# Shaping a minibinder against RNA pyrophosphohydrolase

Our target was RNA pyrophosphohydrolase.

Target sequence: MEEVKVVYALIKNVDYHILMVHNHEGHWSLPGGKVETDETLIEATIREVHEETGYLVEVGKLLAVNESKLTSRNHHALFFTFEAQVISGVEEIALPDEITNIEWVPIEIANSRMPYYREGIDKLY

Starting minibinder: MKEYNLKDIEEVLELLRVLFKKLGYDPNDYELIDEIAESVVGLGDSLSMSAIEVLVKEMVKAKEKYQ

Predicted complex (target, then binder):
């Protein structure tokens, strides 16, 4: 069974808006991506946020783990959502072939775009 | 195989100590075990045993790399 680990960063600003990225395929998500070989979950989270948004973050608490298991395809995916906070950087779309937009959104918009958290993003804290 | 109530912190702690020992980690690493246990209880009983094992391995890897 092949395991895939994916990380997401939940980043909010002083107005409690959530940082989101829009991919080339038309989907909005939290910043994040696939964990690479020899990378910790925290390292992957920092790297993906920086690559996608230009921000350097400090990673905090693990807020959620979600699982997708496709027995018929012998695939197992794990999604780790971490709290994170911007510590420096200038917002930038550095990977335009992958990321088409970056937006800070109210929590209700984030929840409508990523309806995968059982009680909503605001309950992950 | 024993079934654990993942909403019960004491049962999760027992599970994690068993997993630490099984995987060759220090079952007396109480700070790390407590951190993982808090996450497991907060995430509820939707986690499979294989997911918890992956989480344990990743948390230990992170601690060893930066300790």
């Amino acid at each position: 069974m092949e395991e895939v680990k994916v990380v997401y960063a939940l980043i909010k600003n002083v107005d409690y808006h959530i940082l989101m990225v829009h991919n080339h395929e038309g989907h909005w998500s939290l910043p994040g991506g696939k964990v690479e070989t020899d990378e910790t979950l925290i390292e992957a989270t920092i790297r993906e946020v920086h690559e996608e948004t230009g921000y350097l973050v400090e990673v905090g608490k693990l807020l959620a783990v979600n699982e997708s298991k496709l027995t018929s395809r012998n695939h197992h995916a794990l999604f780790f959502t971490f709290e994170a906070q911007v510590i420096s950087g200038v917002e930038e779309i550095a990977l335009p072939d992958e990321i088409t937009n970056i937006e800070w959104v109210p929590i209700e918009i984030a929840n409508s775009r990523m309806p995968y958290y059982r009680e909503g993003i605001d309950k992950l804290y | 195989m024993k079934e654990y109530n993942l909403k019960d912190i004491e049962e999760v702690l027992e599970l994690l100590r068993v997993l630490f020992k099984k995987l060759g980690y220090d079952p007396n690493d109480y700070e790390l075990i407590d951190e993982i246990a808090e996450s497991v209880v907060g995430l509820g009983d939707s986690l499979s045993m294989s997911a918890i094992e992956v989480l344990v391995k990743e948390m230990v890897k992170a601690k060893e790399k930066y300790q």

Every structure and every change in binding described here was predicted, not measured.

## Helix 2 and the face of helix 3

The first variant carried two mutations in binder helix 2, S to T at position 39 and G to E at position 42. For this binder, the pair was predicted to help binding. Neither original residue had a steady contact with the target, whereas T39 now brushed the target's L62 and E42 just reached the target's K61. A glutamate near a lysine may have offered some charge attraction, and replacing glycine often steadies a helix, but we could not credit either mutation alone. Both were kept, and this variant became our template, the design on which further mutations were made.

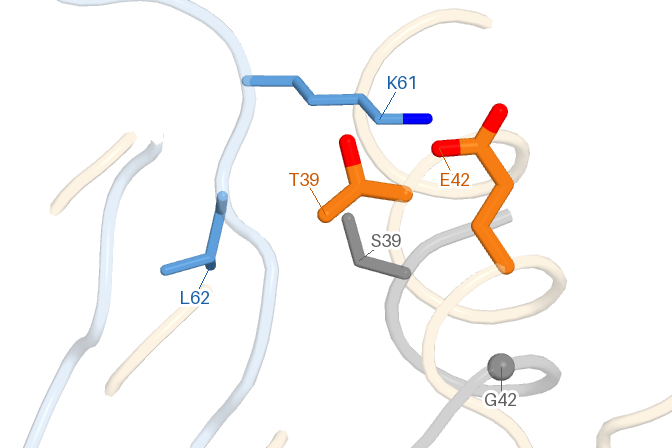
S to T at position 39 and G to E at position 42 near target K61 and L62, with old side chains in gray, new ones in orange and target residues in blue. Here and below, any dashes link polar atoms that lie close in one sampled model; the text goes by what most predictions agree on, which may be fewer bonds.

When A to S at position 62 was introduced into the template, predicted binding declined. This helix 3 alanine had rested against the target's T40, while serine only grazed T40 and the target's I42. A hydroxyl is costly to pull out of water, so the spot probably suited a plain methyl group better. The alanine stayed.

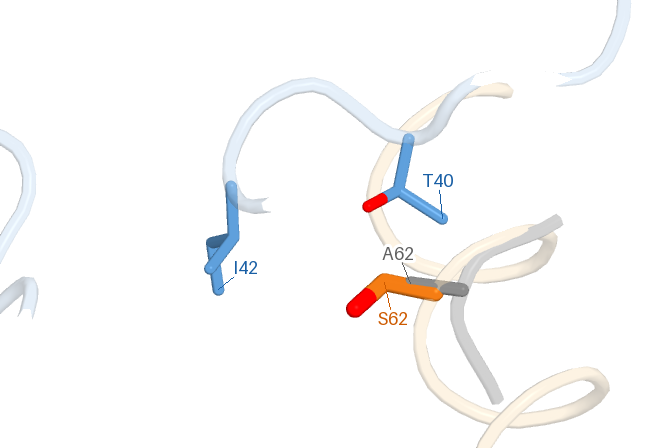
A to S at position 62, beside target T40 and I42.

Next came V to M at position 54, also in helix 3, and computed binding was preserved. Valine had lain against the target's K5 and L78. Methionine kept L78 and traded K5 for the target's E3 and H76. Nearby, the binder's S50 lost its hydrogen bond to target E67, while its S48 gained a backbone hydrogen bond to that glutamate and its A51 settled against it. The binder's K65 also picked up target T40. These gains and losses apparently balanced, and the template kept valine.

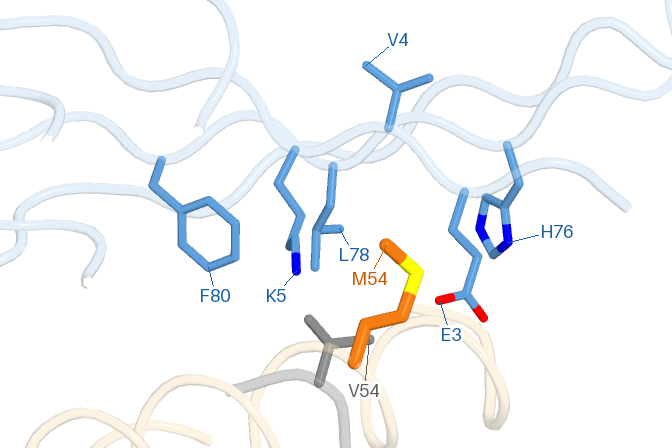
V to M at position 54, among target E3, K5, H76 and L78.

## The tip of helix 3, the loop and their neighbors

Following T to E at position 39 and Y to H at position 66, predicted binding was greatly reduced. In the template, T39 had only skimmed the target's L62, while Y66, near the end of helix 3, had leaned on the target's E43 and hydrogen-bonded to it. The variant could not be placed on the target with confidence, so we had no new contacts to tell us which mutation did the damage. Neither was kept.

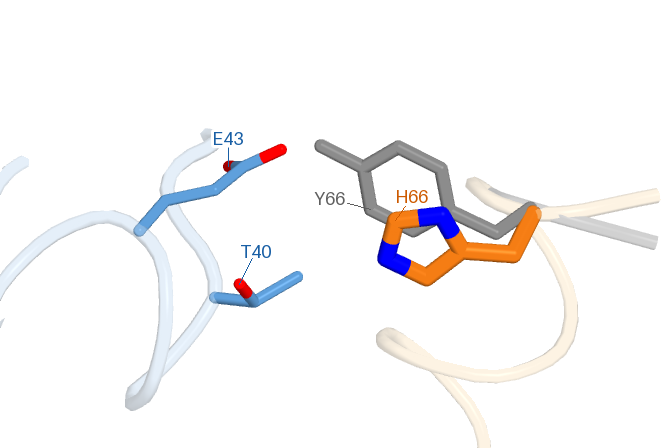
Y to H at position 66, with target T40 and E43.

Carrying A to R at position 51 and Y to R at position 66, the binder was impaired in modelled binding relative to the template. A51, early in helix 3, had sat in light contact with the target's strand residues E67 and L78, and Y66 had been paired with target E43. No reliable arrangement of the complex emerged. A long, charged arginine may have been hard to fit where alanine had been, although this pair alone could not establish that. The template was unchanged.

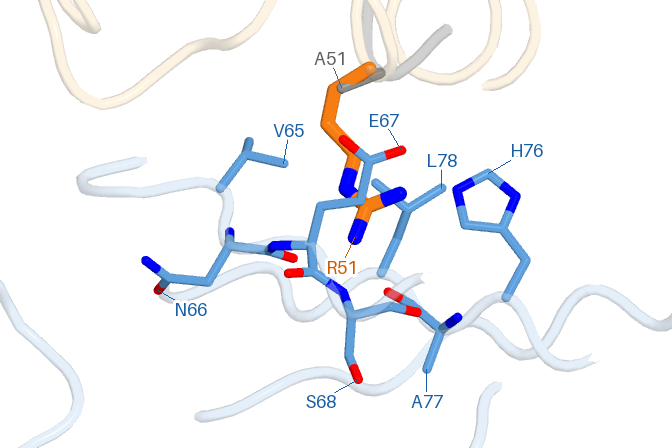
A to R at position 51, laid onto the earlier design's pose near target V65, E67, H76 and L78.

For this binder, L to I at position 47 was predicted to be binding-neutral. Here we were in the loop between helices 2 and 3, where both leucine and isoleucine nestled against the target's V65. The binder's L55 also gained firmer contact with target L62, to no evident benefit. Either shape of hydrophobic side chain seemed to serve, and leucine remained.

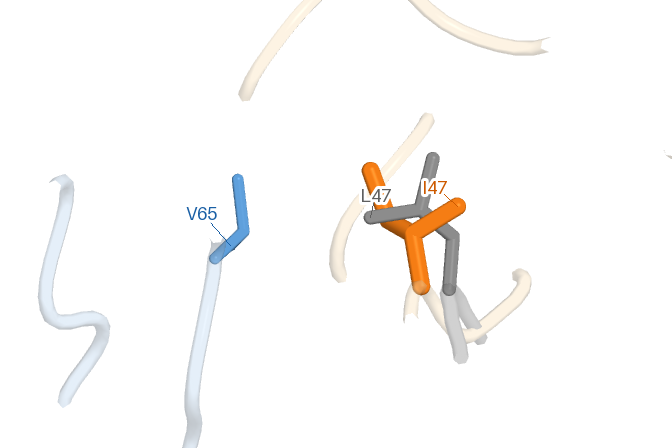
L to I at position 47, next to target V65.

When Y to R at position 66 was introduced into the template by itself, predicted binding held steady. Arginine gave up the tyrosine's hydrogen bond and packing with target E43 and found no lasting partner, despite its complementary charge. The binder's K65 also shifted its packing from E43 to target T40. So the tyrosine's contacts looked dispensable, which pointed to position 51 as the likelier problem in the double arginine variant. The mutation was not carried forward.

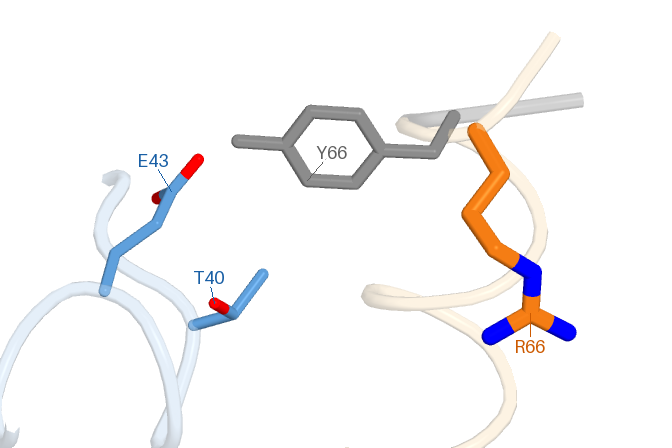
Y to R at position 66, with target T40 and E43.

Another variant paired E to D at position 38 with Y to D at position 66, and computed binding was diminished. The binder's E38, in helix 2, had made no steady contact with the target, and the variant's placement was too uncertain to read. Aspartate at 66 may have been repelled by the target's E43, and aspartate also supports a helix less well than glutamate, so either mutation could have contributed. Both were dropped.

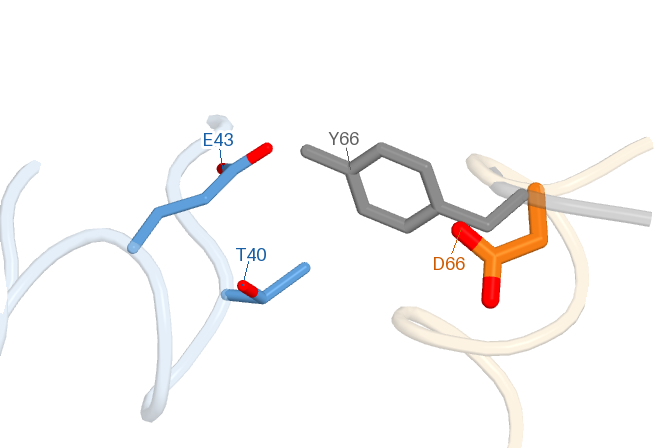
Y to D at position 66, with target T40 and E43.

Following S to N at position 48 and K to M at position 65, predicted binding was sharply reduced. The binder's loop residue S48 had hydrogen-bonded to target E67. Its K65 had lain along target E43, formed a salt bridge with it and hydrogen-bonded to the backbone of target D38. Methionine can mimic lysine's hydrocarbon stem but not its charged tip, which offered one plausible explanation. With two mutations and no trustworthy pose, however, we could not divide the blame. The template kept both original residues.

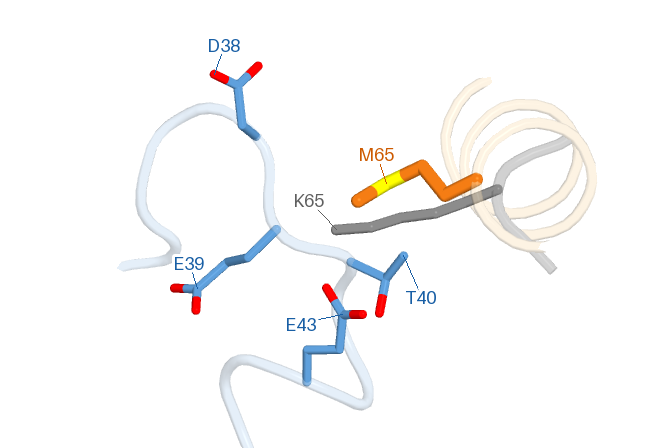
K to M at position 65, near target D38, E39, T40 and E43.

Carrying E to I at position 58 and Y to N at position 66, the binder was severely impaired in modelled binding. E58, midway along helix 3, had pressed against the target's K5 and L41 and formed a salt bridge with K5, which isoleucine cannot do. The variant had no dependable pose. Since the contacts of Y66 had already seemed expendable, losing the glutamate was the likelier cause, though it was not tested alone. Neither mutation was retained.

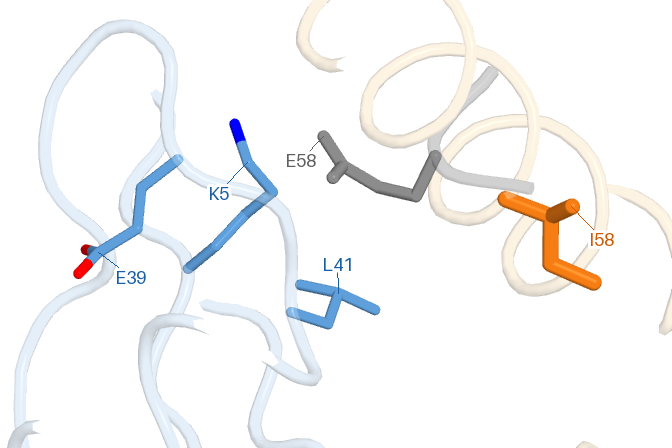
E to I at position 58, laid onto the earlier design's pose near target K5, E39 and L41.

## Across the target's strands and the adjoining loop

For this binder, V to Q at position 54 was predicted to hinder binding greatly. Valine had covered the target's K5 and L78, and with glutamine the complex could no longer be modelled confidently. Remember that methionine, of similar length, had been tolerated here. That comparison suggested the trouble was polarity, with an amide brought against a largely hydrophobic patch. Valine stayed.

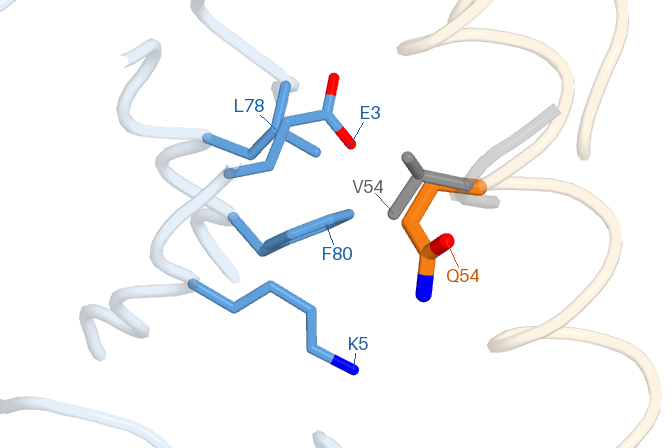
V to Q at position 54, among target E3, K5, L78 and F80.

When A to Y at position 51 was introduced into the template, predicted binding declined steeply. Alanine had made only glancing contact with the target's E67 and L78, and the tyrosine variant found no convincing placement. A light contact need not mean spare room: the helix probably ran too close to the target's strands here to admit a ring. That reading also fitted the earlier arginine at this position, and alanine was retained.

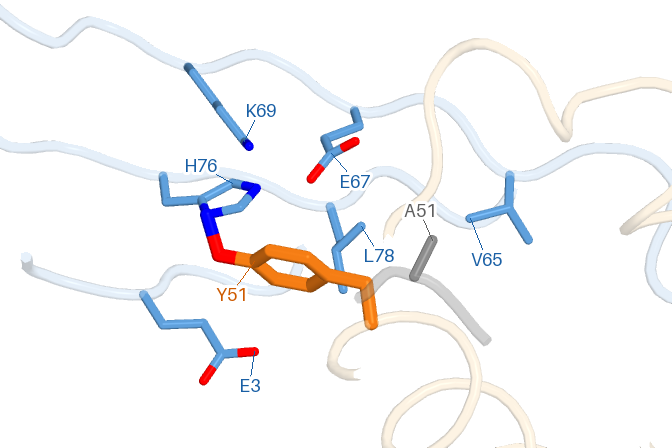
A to Y at position 51, near target V65, E67, H76 and L78.

Back in the binder's loop, the mutation was L to G at position 47, and computed binding was diminished. Leucine had sat snugly on the target's V65, whereas glycine scarcely reached V65 and E67. The binder's L55 gained packing on target L62, but that did not compensate. Given that isoleucine had been tolerated, the loss probably reflected missing hydrophobic bulk, perhaps along with a floppier loop. The template kept leucine.

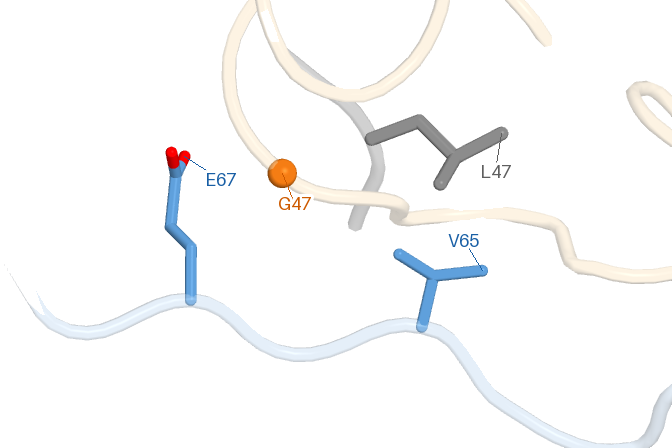
L to G at position 47, beside target V65 and E67.

Following K to Y at position 61 and Y to N at position 66, predicted binding was essentially unaltered. The binder's K61, in helix 3, had hydrogen-bonded to the backbone of target E39 and rested on T40. Tyrosine instead bonded to the backbone of target D38 and spread across D38, E39 and T40, while the binder's N66 made no steady contact. The target's loop apparently accepted either donor. Asparagine at 66 was also tolerable in this setting, which strengthened the case that E58 had mattered earlier. The template stayed as it was.

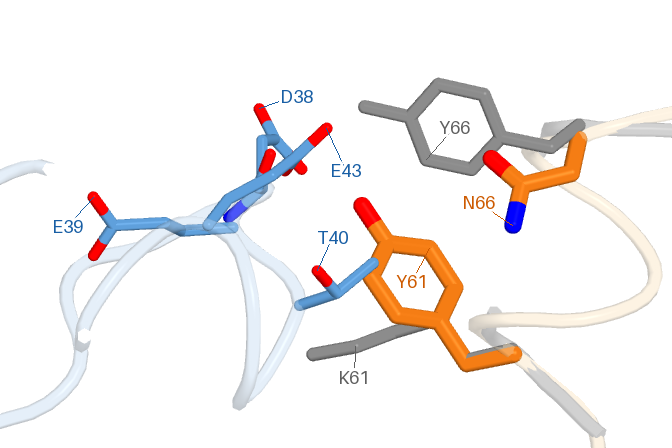
K to Y at position 61 and Y to N at position 66, with target D38, E39, T40 and E43.

Carrying L to N at position 43 and A to I at position 51, the binder was heavily impaired in modelled binding. L43, in helix 2, had fitted against the target's L62 and A64, and A51 had lain close to target E67 and L78. The new contacts could not be assigned with confidence. Asparagine may have spoiled a hydrophobic contact, isoleucine may have crowded a tight spot, or both. Neither went forward.

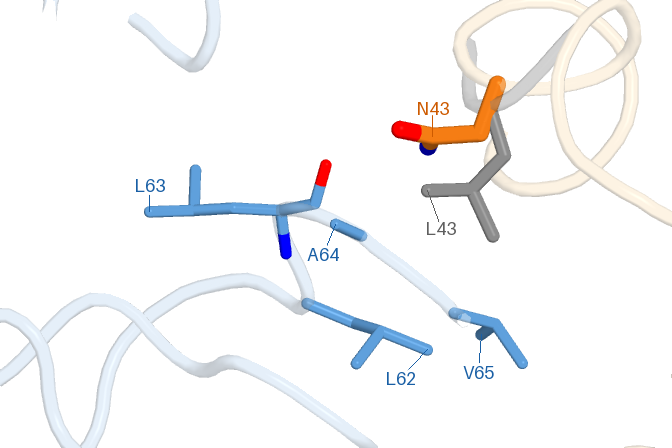
L to N at position 43, laid onto the earlier design's pose near target L62, L63, A64 and V65.

For this binder, V to S at position 54 together with L to K at position 55 was predicted to hinder binding severely. V54 had contacted the target's K5 and L78, and its neighbor L55 had lightly touched target L62 and F80. No credible pose remained. Presenting a hydroxyl and a charge to this greasy surface was probably costly, in line with the glutamine result, although the share of position 55 was unknown. Both mutations were discarded.

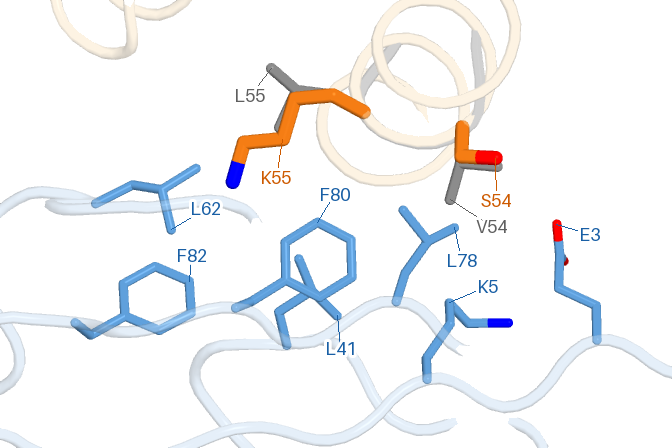
V to S at position 54 and L to K at position 55, laid onto the earlier design's pose near target K5, L62, L78 and F80.

When S to Y at position 50 was introduced into the template, predicted binding improved greatly. This serine, early in helix 3, had hydrogen-bonded to the target's E67. Tyrosine gave up that bond and lay against target H76 and L78, and the binder's A51 now sat more firmly on L78. Covering those side chains with an aromatic ring was probably worth more than the small polar contact it replaced. This mutation was kept.

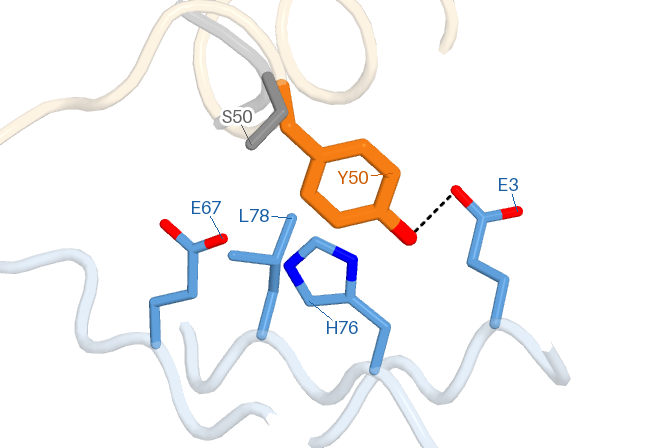
S to Y at position 50, with target E3, E67, H76 and L78.

## The whole interface

That variant was the best design overall, with far better predicted binding than the start. It carried S to T at position 39, G to E at position 42 and S to Y at position 50. In its confidently modelled interface, the binder's E42 formed a salt bridge with the target's K61.

Final sequence: MKEYNLKDIEEVLELLRVLFKKLGYDPNDYELIDEIAETVVELGDSLSMYAIEVLVKEMVKAKEKYQ

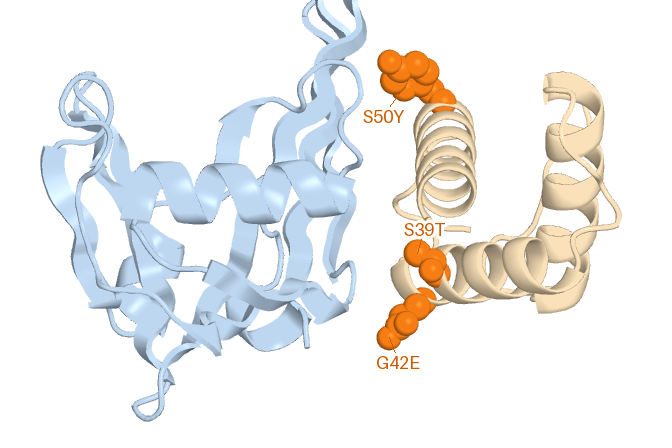
The whole final complex, with the target in pale blue, the binder in pale orange and the side chains that differ from the start as orange spheres.

So what did this target want from a binder? The predictions favored hydrophobic cover over its strands: an aromatic ring at binder position 50 against target H76 and L78, a small alanine at 51, valine or methionine at 54, and leucine or isoleucine at 47 against target V65. Leucines at binder positions 43 and 55 extended that surface, though they were changed only in pairs, and alanine at 62 suited target T40.

Around that center, the favored design matched charges, with binder E58 facing target K5, binder K65 facing target E43 and binder E42 facing target K61, while binder S48 hydrogen-bonded to target E67. Support for each of these came from paired mutations. Binder positions 61 and 66 tolerated some substitutions.

The predictions argued against bulk at binder position 51, polar side chains at 54, glycine at 47 and serine at 62, and, less certainly, against giving up the salt bridges at 58 and 65.